A nanobody against an S24 family peptidase

The site on this S24 family peptidase from Intrasporangiaceae poses a problem of mixed chemistry. Its strands and loops are rich in leucine and valine, with arginines scattered among them. A binder has to exclude water from the nonpolar side chains while leaving the charged ones solvated or paired.

The target sequence is: MIVPALVRVRGRSMLPTYREGDVLLVLRGLAPRPGRAHVVDLPPDAHGRPRPLAVKRVTGPDPDDPTRWWLDTDNPGEGVTSFDVGSVPRSAVRAVVLGLVRRPLG

The starting nanobody is: QVQLQESGGGLVQAGGSLRLSCAAAGRISSDAAMGWFRQAPGKEREFVGTMVRTNGLTYYADSVKGRFIISRDNAKNTVYLQMNSLKPEDTAVYYCAAVEPADPSLPSTEYWGQGTQVTVSS

The predicted pose of the binder on its target:
């Protein structure tokens, strides 16, 4: 079932599109929409520790495995991308970002 | 606590129009998202559309895009669903929902109305 949610952006990987503290409207349960930002579940870090859910851009299906999805950031050189961790399964693509609801002042 | 009340359902002929209302009672965040869902007999509840109260940002399911319009009257704490070009497959109980801001790793705070029946006859 598709369910809307409001989420806060943490970090700088989606600059200039989204800033630290932005509130976004997202839809859970929707199939990945290439070209949009998504809430994603990243693979564990190099020490096996789980990463927090993140906002990334889904650029499209993995050309070598179309059941998996390629992730990028909007801020070059910032944050984890599929260059770092490979493509992710559909289950890791948790929500589609629809847009900005509110941006904190200052 | 937030209470949501839908109204405006009824029987309408295919090709007709109907407007649903969802009134909110209680405190709801000004940036909460409002949504419309529907459930036909024997089917799962499905998403219809959503709107952010502060800026009017909307998103619609593909099955209703271009036919249904969500609008709001913030002074009355009310959202509306204008349903045009109705089809028999739009027959369902329609639910209003409100979603408060939450961390995506936590359960959402969601409020649901009781539902209003829409029946579209051939």

Every structure and every effect on binding described here is computed rather than measured. Residues are numbered sequentially along each chain, not by an antibody scheme. Each round makes one or two replacements in the template, meaning the best design so far, and is judged against it.

Round 1 combines p.Tyr59Ile in CDR2 with p.Asp103Gly in CDR3. Tyr59 lies against target Leu27 and Leu98, and Asp103 forms a salt bridge with target Arg10. The variant is predicted to behave as a compromised binder and is dropped. It cannot be placed reliably on the target, and the cost could come from losing the ring, the charge or both.

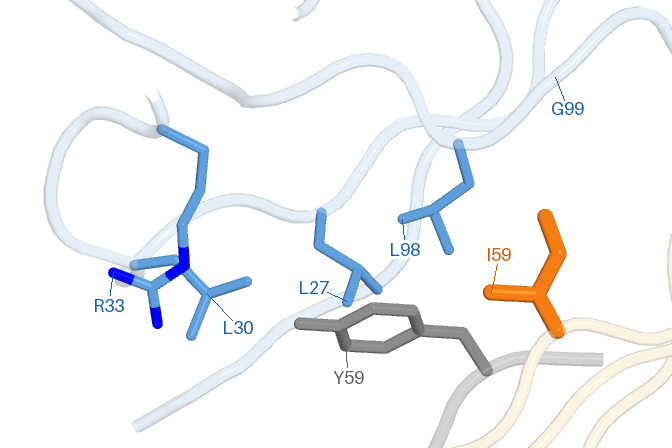
The site of p.Tyr59Ile, with the old side chain gray, the new one orange, and target residues including Leu27, Leu30 and Leu98 blue. Only one of the repeated predictions is pictured each time, with dashes for its possible hydrogen bonds; only those that persist from model to model count as bonds in the text.

Round 2 pairs p.Asn55Trp in CDR2 with p.Leu106Ala in CDR3. Asn55 hydrogen-bonds to the backbone of target Leu100, while Leu106 only grazes target Arg28. When both are introduced, the predicted complex is weaker, and the template stays. No dependable structure emerges, though a bulky indole may fit poorly where the small amide sits.

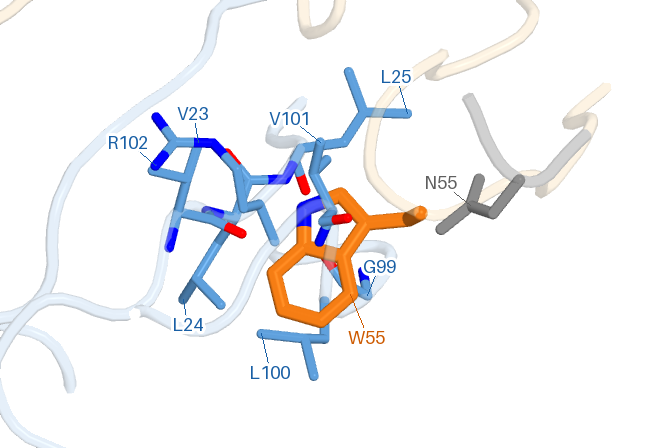
The replacement p.Asn55Trp, laid onto the template's pose, near target Leu25, Leu100 and Val101.

Round 3 makes p.Leu106Val alone, shortening the side chain that brushes target Arg28. Predicted binding is preserved, which leaves the template unchanged. The variant's placement is uncertain, but so marginal a contact plausibly offers little to lose.

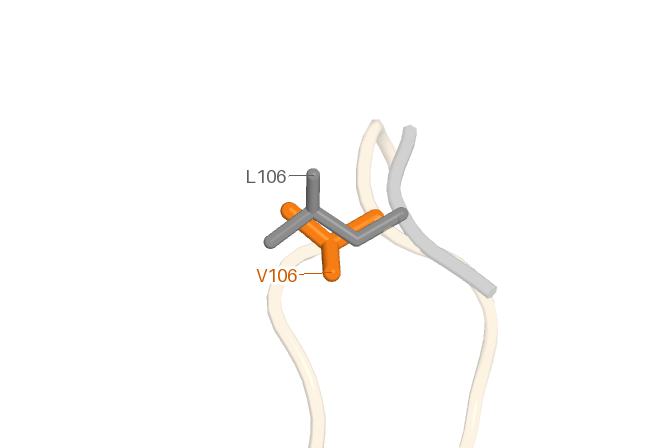
The replacement p.Leu106Val, with no target residue close enough to be drawn.

Round 4 joins p.Asn55Met to p.Ala102Met. Asn55 bonds to the main chain of target Leu100, and Ala102 in CDR3 shares a backbone hydrogen bond with target Leu6. The variant is modelled as a poorer binder and is set aside. Its geometry is unresolved, so the loss of the amide cannot be separated from the added bulk at position 102.

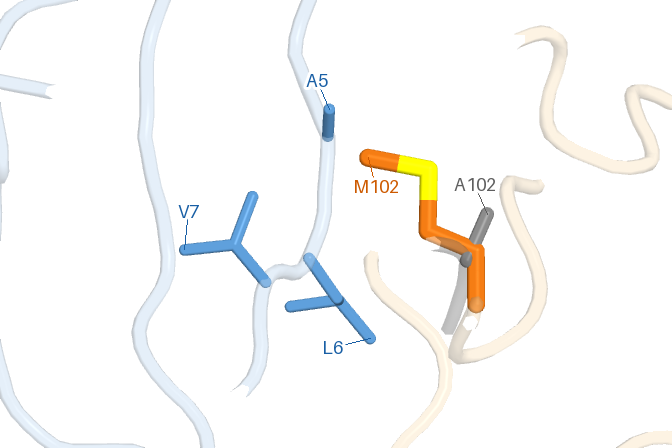
The replacement p.Ala102Met beside target Ala5, Leu6 and Val7.

Round 5 introduces p.Tyr59Arg and p.Ser108Asn. Tyr59 covers target Leu27 and Leu98, and Ser108 in CDR3 hydrogen-bonds to target Arg28. With these in place, the computed complex is weaker, and neither is kept. There is no trustworthy pose, but a cation may be ill suited to leucines bordered by arginines, and Asn108 may contribute too.

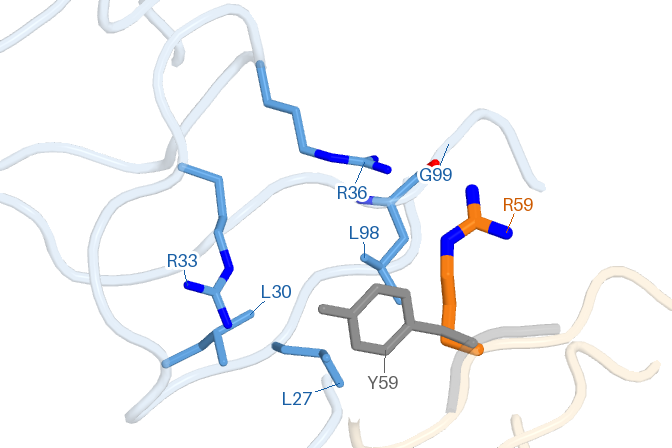
The replacement p.Tyr59Arg, laid onto the template's pose, near target Leu27, Arg33, Arg36 and Leu98.

Round 6 tests p.Leu57Gln in CDR2, where the leucine rests on target Leu25 and Gly99. Predicted binding is impaired, so Leu57 remains. The new contacts are unknown, but a polar amide probably pays for shedding water on this nonpolar patch and gains little in return.

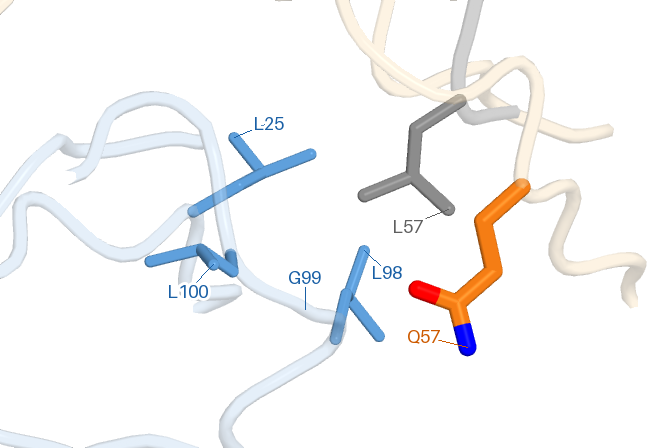
The replacement p.Leu57Gln beside target Leu25, Leu98 and Gly99.

Round 7 makes p.Ser105Gly in CDR3, at a serine in glancing contact with target Leu53. The variant is predicted to bind like the template and is not adopted. Glycine still skims Leu53. Binder Pro101 gains contact with target Val23 and binder Ala102 a backbone hydrogen bond with target Arg8, while framework Arg45 leaves target Met1. These shifts may offset one another.

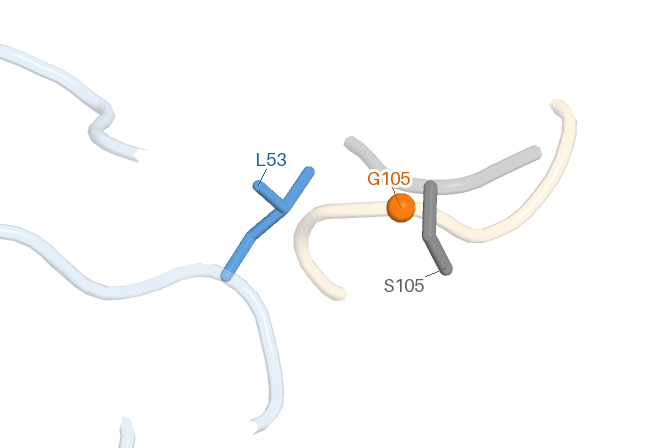
The replacement p.Ser105Gly beside target Leu53.

Round 8 tries p.Val52Trp in CDR2, where the valine sits against target Leu25 and Val101. When it is introduced, the modelled complex is weaker, and Val52 stays. The variant finds no well-defined position, perhaps because a space that suits valine cannot take an indole.

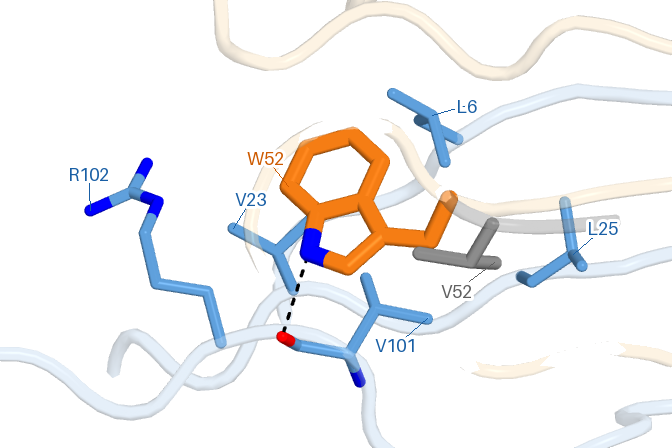
The replacement p.Val52Trp among target Leu6, Val23, Leu25 and Val101.

Round 9 makes p.Leu106Asn, at the leucine on the fringe of target Arg28. Computed binding is preserved, and the template stands. Asparagine holds no lasting contact, and binder Arg45, Leu57 and Ala102 lose their respective links to target Met1, Gly99 and Leu6. The contacts do not explain why these losses are tolerated.

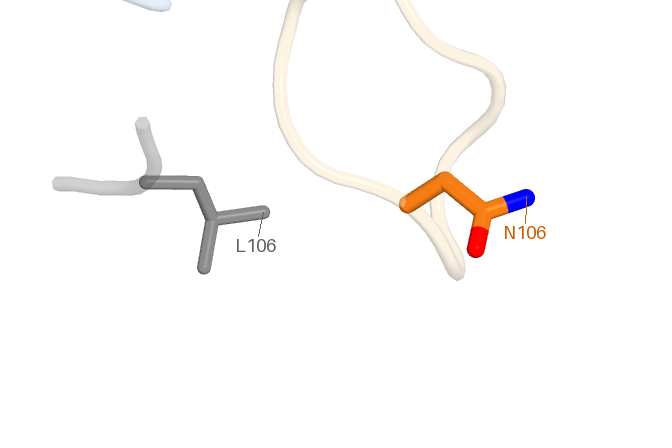
The replacement p.Leu106Asn, with the template laid onto the new pose and no target residue near enough to draw.

Round 10 examines p.Thr54Lys in CDR2, where threonine lightly meets target Val101. The variant behaves, in prediction, as the template's equivalent and is not carried forward. Its pose is doubtful, but a lysine at the rim could keep its charge in water.

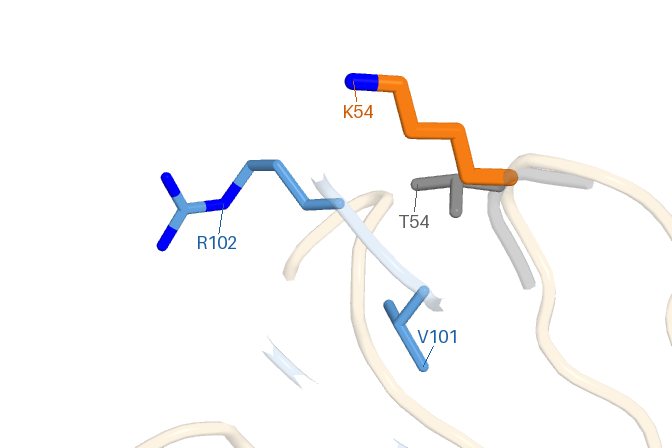
The replacement p.Thr54Lys near target Val101 and Arg102.

Round 11 makes p.Pro101Trp in CDR3, where proline leans on target Leu6. When it is introduced, the predicted complex is far tighter, and the variant becomes the template. Trp101 spreads across target Leu6, Val7, Arg8 and Val23, and binder Thr50 reaches target Leu25. An indole can cover both aliphatic groups and the flank of an arginine. That burial apparently outweighs the loss of binder Ala102's backbone bond to Leu6 and binder Pro104's contact with Val7.

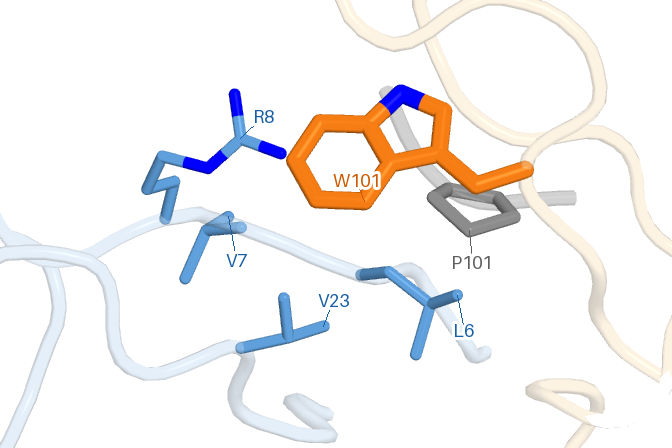
The replacement p.Pro101Trp beside target Leu6, Val7, Arg8 and Val23.

Round 12 tests p.Ala33Ser in CDR1, whose alanine now rests against target Leu25. Predicted binding is severely impaired, and Ala33 is retained. No reliable structure accounts for so large an effect, although a hydroxyl buried without a partner is a plausible cause.

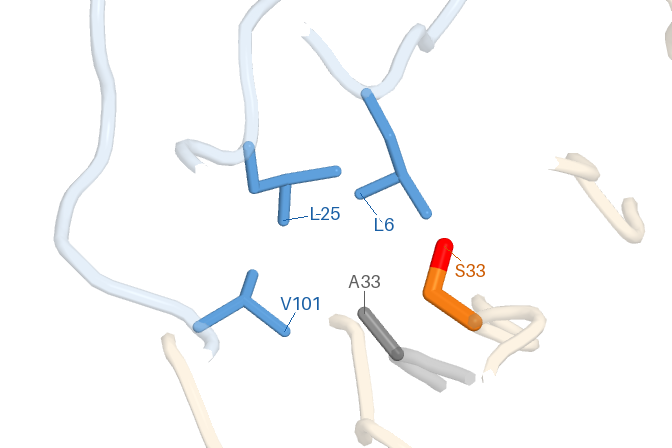
The replacement p.Ala33Ser near target Leu6, Leu25 and Val101.

Round 13 introduces p.Val99Phe in CDR3, where valine contacts target Pro4, Ala5 and Leu6. The variant is predicted to behave as an improved binder and becomes the template. Phe99 lies on target Val3 and Pro4, and the favorable fit of aromatic rings against proline may explain the gain. Binder Asn55 and Pro104 recover their contacts with target Leu100 and Val7, while binder Phe37 leaves target Pro4 and binder Thr50 leaves target Leu25.

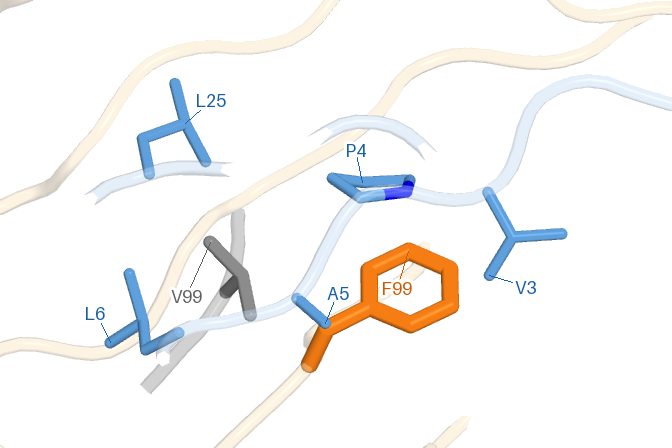
The replacement p.Val99Phe beside target Val3, Pro4, Ala5 and Leu6.

Round 14 combines p.Ala33Gly with p.Phe99Ile. Ala33 now just reaches target Pro4, Leu6 and Leu25, while Phe99 covers target Val3 and Pro4. With both introduced, the modelled complex is far weaker, and the pair is discarded. Gly33 has no stable contact, and Ile99 meets target Pro4, Ala5, Leu6 and Leu25 but misses Val3. Binder Phe37 regains Pro4 and binder Glu100 makes a backbone bond to Leu6, yet binder Arg45, Thr50 and Leu57 each lose packing. Either the missing ring or the flexible glycine could be unsettling the interface.

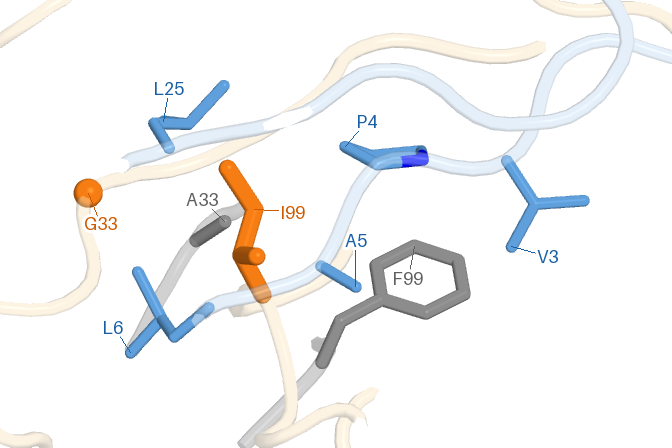
The replacements p.Phe99Ile and p.Ala33Gly near target Val3, Pro4, Leu6 and Leu25.

Round 15 pairs p.Asn55Val with p.Asp103Glu. Asn55 bonds to the backbone of target Leu100, whereas Asp103 no longer has a consistent partner. Predicted binding is improved, and both replacements enter the template. Val55 settles against target Val101, and Glu103 forms salt bridges with target Arg8 and Arg10. Binder Leu106 now engages target Val39 and Leu53, binder Ser108 bonds to the backbone of target Leu6, and binder Pro104 releases target Val7. Glutamate's longer reach and valine's nonpolar contact may both help, but their shares cannot be separated.

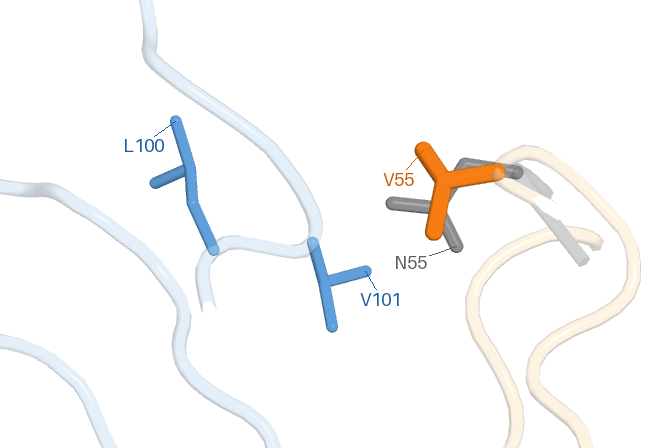
The replacement p.Asn55Val beside target Leu100 and Val101.

Round 16 makes p.Leu106Tyr, at the leucine now lying on target Val39 and Leu53. The variant is computed to be an equivalent binder, so Leu106 stays. Tyrosine keeps Leu53 and exchanges Val39 for target Val7, apparently an even trade of nonpolar surface.

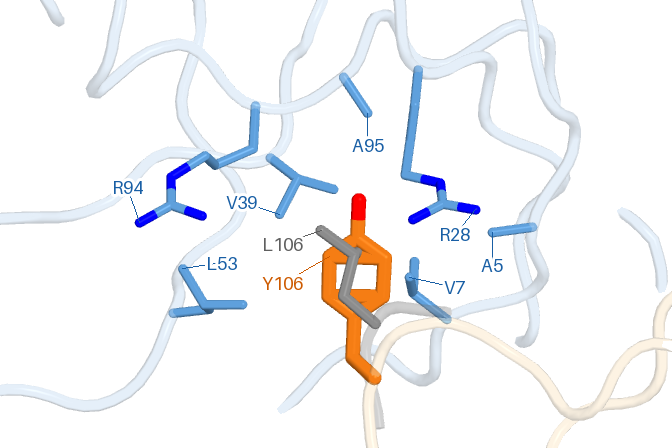
The replacement p.Leu106Tyr among target Val7, Arg28, Val39 and Leu53.

Round 17 tries p.Ala33Val, at the alanine in light contact with target Pro4, Leu6 and Leu25. When it is introduced, the predicted complex is weaker, and the template holds. Valine presses on those same residues, and binder Glu110 gains a salt bridge with target Arg28. However, binder Trp101 loses target Leu6 and binder Leu106 loses target Leu53, suggesting that the extra bulk displaces more valuable contacts.

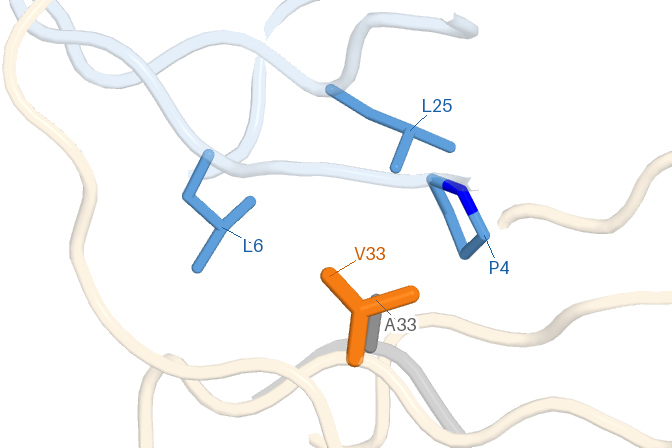
The replacement p.Ala33Val beside target Pro4, Leu6 and Leu25.

Round 18 tests p.Tyr59Asp, where the ring now spans target Leu27, Leu30 and Leu98. Modelled binding is greatly impaired, and Tyr59 is kept. Aspartate still touches Leu27 and Leu98 and forms a salt bridge with target Arg33, but Leu30 is lost, as is binder Leu106's contact with target Val39. The ion pair probably cannot repay the cost of putting a carboxylate among leucines.

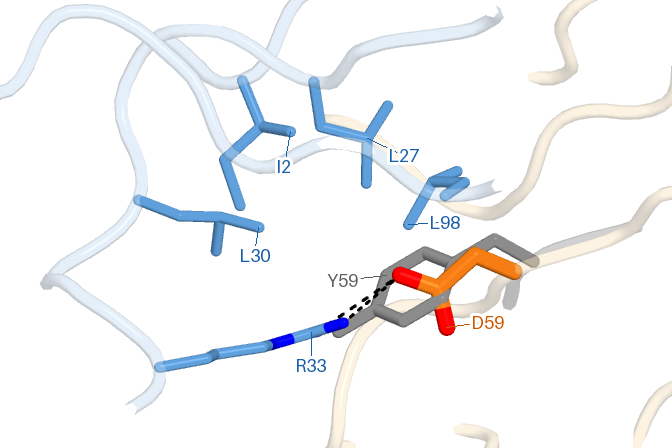
The replacement p.Tyr59Asp among target Leu27, Leu30, Arg33 and Leu98.

Round 19 combines p.Phe99Val with p.Leu106Tyr. Phe99 lies on target Val3 and Pro4, and Leu106 on target Val39 and Leu53. The variant is predicted to be a badly compromised binder and is dropped. Val99 merely brushes target Pro4 and Leu6, Tyr106 finds no lasting partner, and binder Asp31 and Val55 lose their packing against target Arg102 and Val101. Since p.Leu106Tyr alone is neutral on this template, removal of the phenyl ring is the likelier cause.

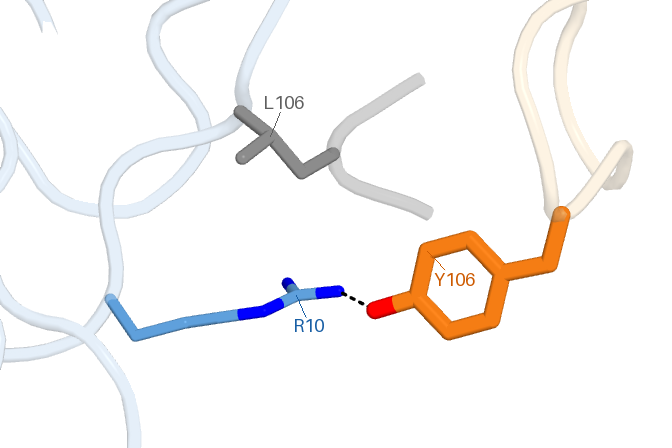
The replacement p.Leu106Tyr, with the template laid onto the new pose, near target Arg10.

The best design overall is that of round 15, carrying p.Asn55Val, p.Val99Phe, p.Pro101Trp and p.Asp103Glu. It is predicted to bind far better than the starting nanobody, and its interface is modelled with confidence.

Its sequence is: QVQLQESGGGLVQAGGSLRLSCAAAGRISSDAAMGWFRQAPGKEREFVGTMVRTVGLTYYADSVKGRFIISRDNAKNTVYLQMNSLKPEDTAVYYCAAFEWAEPSLPSTEYWGQGTQVTVSS

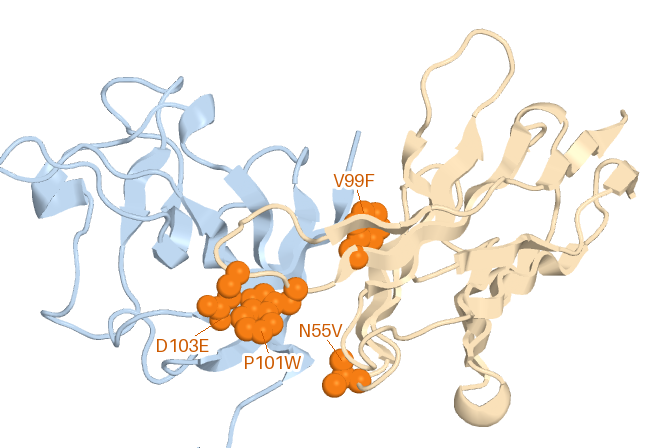
The whole final complex, with the target pale blue, the binder pale orange and the side chains that differ from the start as orange spheres.

Against this target, the predictions favor large aromatic side chains in CDR3: tryptophan at binder position 101 over target Leu6 and Arg8, and phenylalanine at 99 over target Val3 and Pro4. In CDR2 they favor keeping Val52 and Leu57 on target Leu25, and Tyr59 on target Leu27, Leu30 and Leu98. The binder's Thr50 and framework Phe37, Arg45 and Phe47 cover the target's amino terminus, though none is varied here. Acidic groups pair with the bordering arginines, binder Asp31 with target Arg102 and binder Glu103 with target Arg8 and Arg10, but the support for Glu103 is shared with Val55.

Binder positions 54, 105 and 106 tolerate the single replacements tried, with no predicted gain, whereas position 33 prefers alanine to either a polar or a larger side chain. The predictions argue against great bulk at 52, a polar amide at 57, a smaller aliphatic residue at 99, and a charge at 59, even when that charge brings a new salt bridge.